# Mutating a minibinder against ARH3

The target is the poly(ADP-ribose) glycohydrolase ARH3 from Pteriomorphia, possibly a single domain of it. Its site combines a glycine-rich loop with helices bearing basic and polar side chains. An 85-residue minibinder meets this surface through its third and fourth helices.

Target sequence: MLMILMSITDNKGKVDYKDIARRIKNWMKQGIPELGDFGGLGLGRTTATVLHQKNYEDDPHARAEHVWRSSQCNIAPNGGVMRTSVVGTHRFRDLEEVAKNASDIARVTHHDHRCQASAVAVSVAIAMMLQRNEKHVDRKGHYKVDQIIKDTYDIAVKYIEIEEQKQELLTFLKCKDIKQLKLCEPGKIGYTFKSMGCGFWGLKQNDFRKAITKIVMQGGDADSNACVAGALLGCKLGLDAIPSSWKDGLLHKEWLDQQISRYLRMTNREEVESKDAGPNPGPSETV

Starting binder: GFEEKAKEAKKLIKRMMKQKDKKVREAGKIFYKKLEKIAKSDLSDKEKIKKLRKLIREVDNFADEVEDEDHIDLLWEVKQALLRV

The predicted pose of the binder on its target:
Amino acid sequence: MLMILMSITDNKGKVDYKDIARRIKNWMKQGIPELGDFGGLGLGRTTATVLHQKNYEDDPHARAEHVWRSSQCNIAPNGGVMRTSVVGTHRFRDLEEVAKNASDIARVTHHDHRCQASAVAVSVAIAMMLQRNEKHVDRKGHYKVDQIIKDTYDIAVKYIEIEEQKQELLTFLKCKDIKQLKLCEPGKIGYTFKSMGCGFWGLKQNDFRKAITKIVMQGGDADSNACVAGALLGCKLGLDAIPSSWKDGLLHKEWLDQQISRYLRMTNREEVESKDAGPNPGPSETV
Amino acid sequence: GFEEKAKEAKKLIKRMMKQKDKKVREAGKIFYKKLEKIAKSDLSDKEKIKKLRKLIREVDNFADEVEDEDHIDLLWEVKQALLRV
Repeated sequence: MLMILMSITDNKGKVDYKDIARRIKNWMKQGIPELGDFGGLGLGRTTATVLHQKNYEDDPHARAEHVWRSSQCNIAPNGGVMRTSVVGTHRFRDLEEVAKNASDIARVTHHDHRCQASAVAVSVAIAMMLQRNEKHVDRKGHYKVDQIIKDTYDIAVKYIEIEEQKQELLTFLKCKDIKQLKLCEPGKIGYTFKSMGCGFWGLKQNDFRKAITKIVMQGGDADSNACVAGALLGCKLGLDAIPSSWKDGLLHKEWLDQQISRYLRMTNREEVESKDAGPNPGPSETV
Repeated sequence: GFEEKAKEAKKLIKRMMKQKDKKVREAGKIFYKKLEKIAKSDLSDKEKIKKLRKLIREVDNFADEVEDEDHIDLLWEVKQALLRV
């Protein structure tokens, strides 16, 4: 997530998936030296295998595809969906661009169409919430979550060719009972649709602490699942709904706030240059 | 302590030393010797961590030279075990 945000910021709003791939590999090898971070702890098996491919930085999409084909086209871990939610915040008024960028960024390590569809689903749902169109927001200002999920499916399903996987995508997006996700299922805890499903189950909730706690108490890949749910439910409820002790307890909070501020200044510059923002506040200046 | 935390990494490095590929076996011998030297040294914990981090980078760089995905997976397990030390 941070590598994606920093790449977009440093490239002045340009999404360069090769630069993102390079930064992810550099994080694997060196961490974030400014934070004393050594890097690499908890890195997923599929991500590591792809990052070690010969000439990875020259063509990361081809290297990720090669690893996927070696798996008989059947490896769909959550490493892509868990890091791509920030893509939904960039140029969020253009859902096609959000979807394309989410797909391009996810497949630098995760080629499976289910991984791409998961990343697209999370990113476009965030973009729809940031747009606040009448189809997604009621007269009281509350999000129409079922409509957001429906419109999310219509976009994300375009990334899947296999009919059984289209039905599975829909089932996970619409899940109302967290137990139906089977988050502790042996051998499948890292499945990308389970993490995405946690996100969209979380989006239906109204209490951030309770929702995240319930996800973690299910076990499985709790960190990845909570990351996806936190992004979607956090976007729905806003910053003030997040427990103060959780926000104030963040390691490197000041450094993180600086990176977010850099990103928000960059996005505000894009709004001004587009003629839509002018000297008056854009979303990055008023939120 | 360091010796107890290094136990899983030593076990995985011994698996490298049993592989059919000569390059993987020789790297395993080198990594095992370096880990043992760190563990048995009189160095402070800070200096042991510094040397351990250098060893982890050597494991990572060797993984870039390996084409067999099963060997990459083994090296990934070695790296994760060393990071937990």

All structures and binding effects here are computed, not measured. Each step mutates the running best and is compared with it. Mutated residues belong to the binder, and their contact partners to the target.

## Step 1: E77->D

E77, in helix 4, only grazes the target's R45. Shortening it to aspartate is predicted to be deleterious. No reliable binding pose emerges, a result that so faint a contact does not explain.

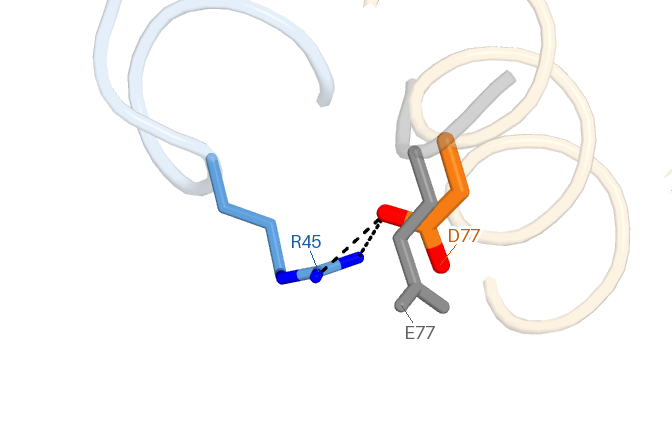
E77->D beside R45, with the old side chain gray, the new one orange and target residues blue. Dashes in these pictures mark polar contacts in a single prediction; a bond that most other predictions lack is treated as absent in the text.

## Step 2: E69->T

E69, in helix 4, rests against T49 and hydrogen-bonds to S70. The change is predicted to be neutral and is not kept. Threonine retains only the T49 contact, while binder R57 gains contacts with Q30 and the F38 backbone. The S70 bond seems dispensable.

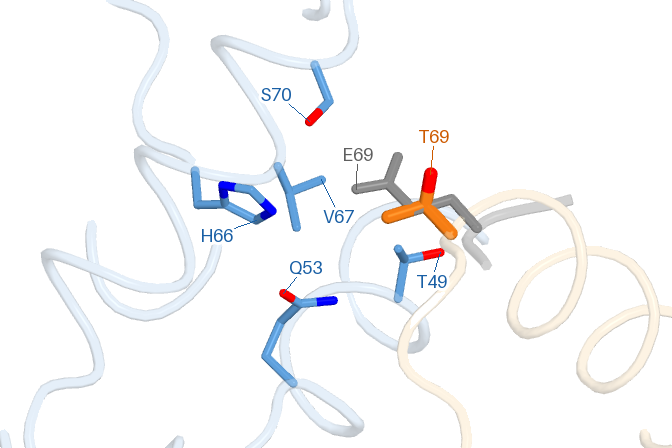
E69->T near target T49, V67 and S70.

## Step 3: R53->F/D60->E/W76->Y

In helix 3, R53 lies against F38, and D60 forms a salt bridge with K29 and a hydrogen bond with H52. In helix 4, W76 covers G44, R45 and A48 and bonds to the L43 backbone. Together the mutations are predicted to be strongly deleterious. The binder has no dependable placement, and no single change can be blamed.

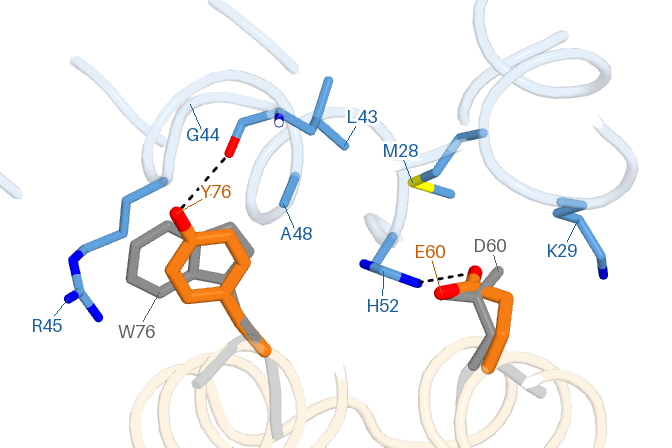
W76->Y and D60->E among target K29, L43, R45 and H52.

## Step 4: N61->D

N61, in helix 3, hydrogen-bonds to K29. Aspartate here is predicted to be neutral, so asparagine stays. The bond becomes a salt bridge, which may add little because binder D60 and D64 already pair with that lysine.

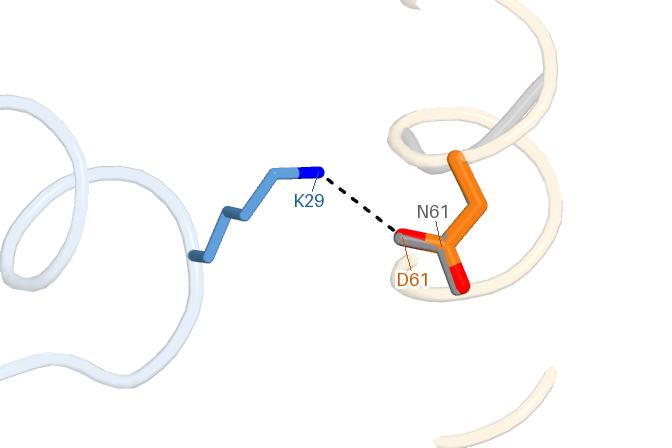
N61->D beside target K29.

## Step 5: A63->L/D73->T/W76->Y

A63, in helix 3, touches H52. D73, in helix 4, packs and pairs with R45 and hydrogen-bonds to T49, while W76 spans L43, G44, R45 and A48. The combination is predicted to be deleterious.

L63 and Y76 preserve the old contacts, T73 merely leans on R45, and binder E77 gains a salt bridge to that arginine. However, the binder's N61 loses K29, D64 loses K25 and E69 loses T49, suggesting a shifted fit that cannot be traced to one mutation.

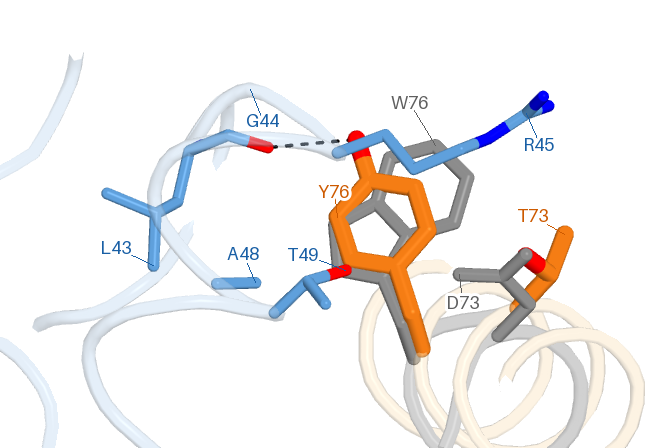
W76->Y and D73->T near target L43, R45, A48 and T49.

## Step 6: D60->E

D60 links K29 and H52. Lengthening it by one methylene is predicted to be deleterious. Glutamate touches both and keeps the H52 hydrogen bond, but loses the salt bridge. The hydrogen bonds from binder N61, D64 and E69 also disappear, so the extra length probably disturbs the surrounding polar network.

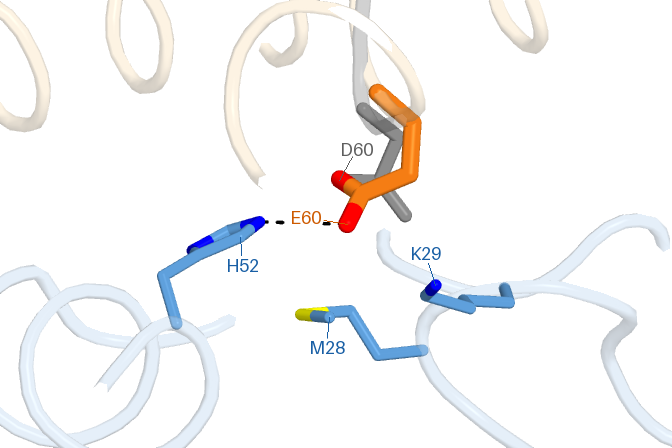
D60->E near target M28, K29 and H52.

## Step 7: N61->Q

This mutation extends the amide that hydrogen-bonds to K29. Its effect is predicted to be neutral, and the running best stands. Glutamine hardly reaches the lysine, implying that the original bond contributes little.

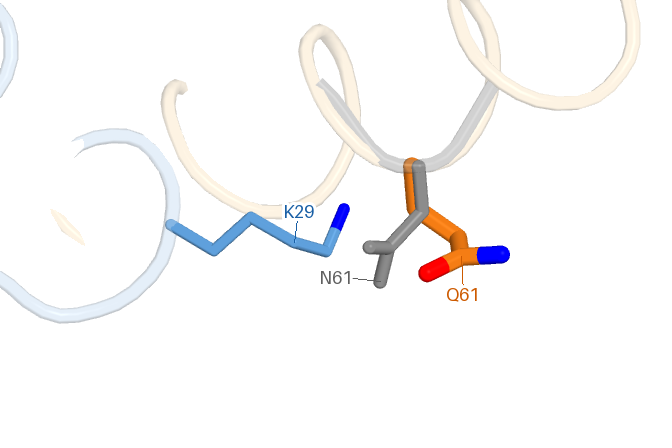
N61->Q beside target K29.

## Step 8: W76->L/Q80->I/L83->M

These helix 4 residues follow the glycine-rich loop. W76 bonds to the L43 backbone, Q80 bonds to the G40 and G42 backbone, and L83 nestles against F38, G40 and L41. Replacing them is predicted to be highly deleterious, and no credible pose remains. Leucine and isoleucine side chains cannot hydrogen-bond to the loop, a plausible cause, though the mutations are not separated.

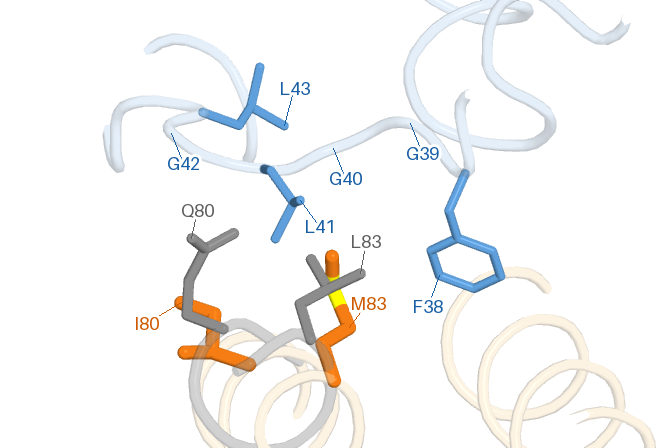
L83->M and Q80->I along target residues F38 to L43.

## Step 9: D60->A

Alanine removes the carboxylate that engages K29 and H52. The mutation is predicted to be severely deleterious, leaving the binding mode uncertain. Taken with step 6, this suggests that position 60 needs both the charge and the short reach of aspartate.

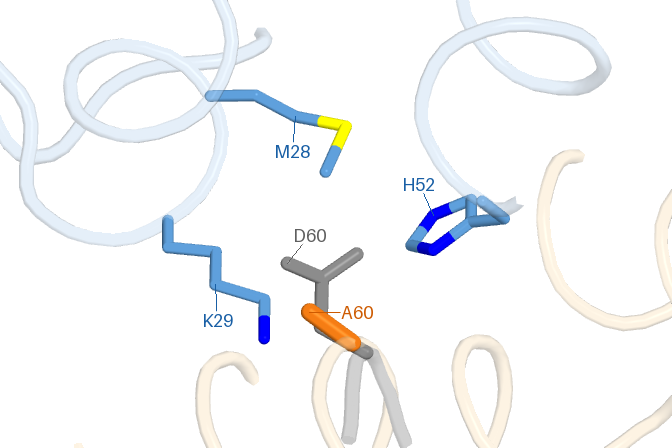
D60->A near target M28, K29 and H52.

## Step 10: D64->E

D64, in helix 3, forms salt bridges with K25 and K29 and hydrogen-bonds to H52. Although it conserves charge, glutamate is predicted to be strongly deleterious. No trustworthy pose is found, perhaps because the longer side chain cannot meet these partners simultaneously.

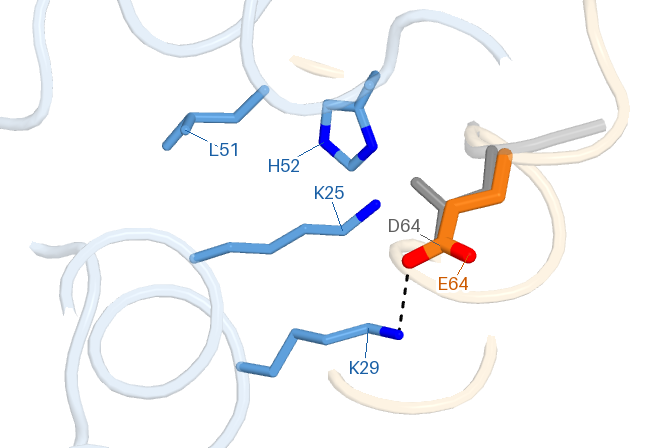
D64->E among target K25, K29 and H52.

## Step 11: I72->Y

I72, in helix 4, sits against T49 and H52. Tyrosine is predicted to be deleterious. Its ring contacts A48 and H52, its hydroxyl bonds to the A48 backbone, and the backbone of binder V66 bonds to H52. But binder D60 and N61 lose their polar contacts, so the bulky ring may gain its interactions at the expense of more valuable ones.

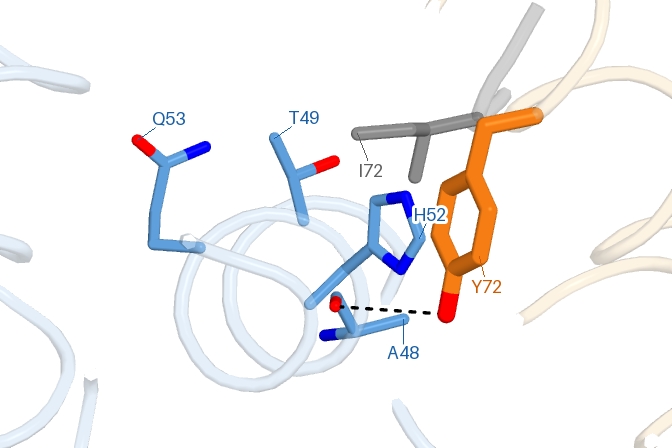
I72->Y near target A48, T49 and H52.

## Step 12: D73->G

D73 lies along R45, forms a salt bridge with it and hydrogen-bonds to T49. Removing the side chain is predicted to be beneficial, and this design becomes the running best. Glycine scarcely touches R45, so the contacts do not explain the gain. Possibly the aspartate's interactions fail to repay the cost of stripping water from its charge.

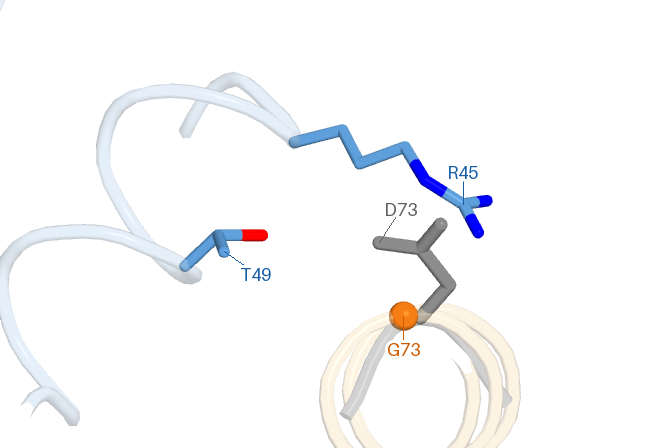
D73->G beside target R45 and T49.

## Step 13: E8->G

E8, in helix 1, has no lasting contact with the target. The substitution is predicted to be neutral and is dropped. Glycine makes no steady contact either, and binder R57 loses a hydrogen bond to the K29 backbone without evident cost.

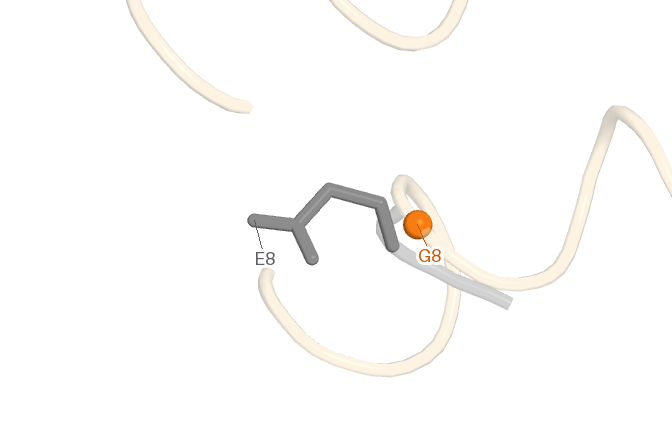
E8->G, with no target residue close enough to draw.

## Step 14: K5->R/R25->S/E69->H

Binder K5 in helix 1 and R25 in helix 2 make no steady target contacts. E69 now touches T49 and V67 and bonds to S70. The set is predicted to be beneficial, and all three mutations join the running best.

H69 keeps the packing and hydrogen-bonds to Q53 instead, while R5 and S25 still lack stable partners. Histidine may suit this uncharged patch, but indirect effects from the other mutations could equally account for the gain.

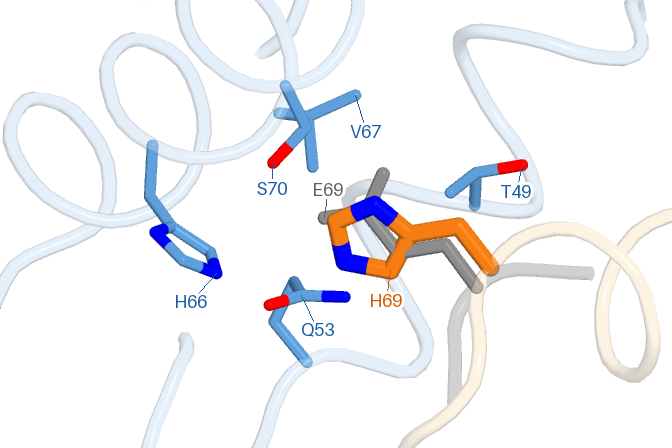
E69->H among target T49, Q53, V67 and S70.

## Step 15: D64->T/W76->D/K79->E

D64 engages K25, K29 and H52, W76 covers the stretch around R45, and K79, in helix 4, bonds to the M28 backbone. This set is predicted to be severely deleterious. No convincing pose survives, which may reflect the combined loss of an acid, an aromatic surface and a hydrogen-bond donor.

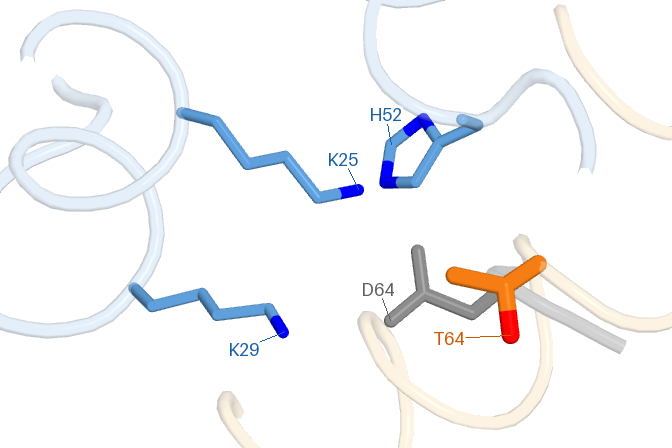
D64->T near target K25, K29 and H52.

## Step 16: I72->E/W76->F/Q80->R

I72 contacts T49 and H52, while W76 and Q80 hydrogen-bond to the loop backbone. The changes are predicted to be strongly deleterious.

E72 only brushes T49, R80 finds no steady partner, and F76 packs much like tryptophan but cannot bond to L43. Binder H69 also loses its contacts. New contacts from binder D60 to K29 and K79 to G39 apparently cannot offset this loosening along helix 4.

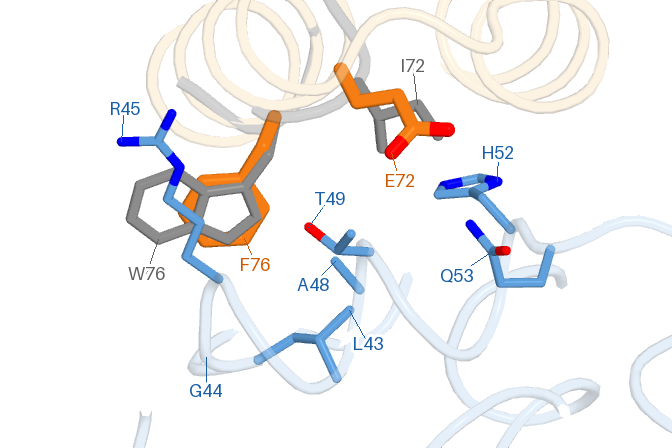
W76->F and I72->E near target L43, R45, T49 and H52.

## Step 17: D60->A

D60 still pairs with K29 and bonds to H52 in the updated running best. Alanine is again predicted to be highly deleterious. It makes only marginal contact with either residue, supporting the inference that the carboxylate anchors helix 3.

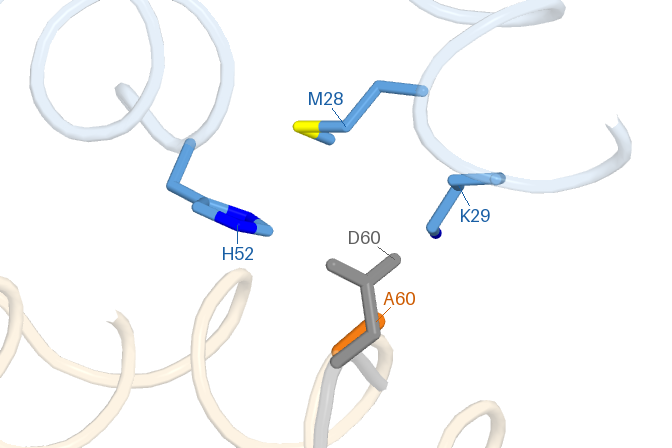
D60->A near target M28, K29 and H52.

## What the target wants

The best design comes from step 14 and carries K5->R/R25->S/E69->H/D73->G. It is predicted to bind far better than the start, with a confidently modelled interface in which binder E77 forms a salt bridge to target R45.

Final binder: GFEERAKEAKKLIKRMMKQKDKKVSEAGKIFYKKLEKIAKSDLSDKEKIKKLRKLIREVDNFADEVEDHDHIGLLWEVKQALLRV

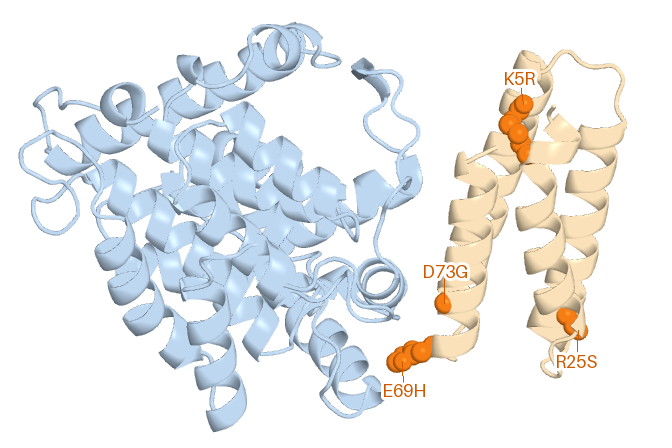
The final complex, with the target pale blue, the binder pale orange and side chains that differ from the start as orange spheres.

On helix 3, the predictions favor aspartates at binder positions 60 and 64, facing the target's K25, K29 and H52. Position 61 tolerates asparagine, aspartate or glutamine. Binder R53, I56 and R57 cover target F38, though none is tested alone.

On helix 4, they favor compact, hydrophobic I72 against target T49 and H52, glycine over aspartate at 73, and glutamate over aspartate at 77. Histidine fits at 69, though its own contribution is unresolved. Binder W76, K79 and Q80 donate hydrogen bonds to the target backbone, and L83 packs against the loop. These appear worth keeping, but the evidence comes only from combined mutations.

The predictions argue against lengthening D60 or D64, removing the acid at 60, putting a bulky ring at 72, or stripping away the hydrogen-bond donors along the glycine-rich loop.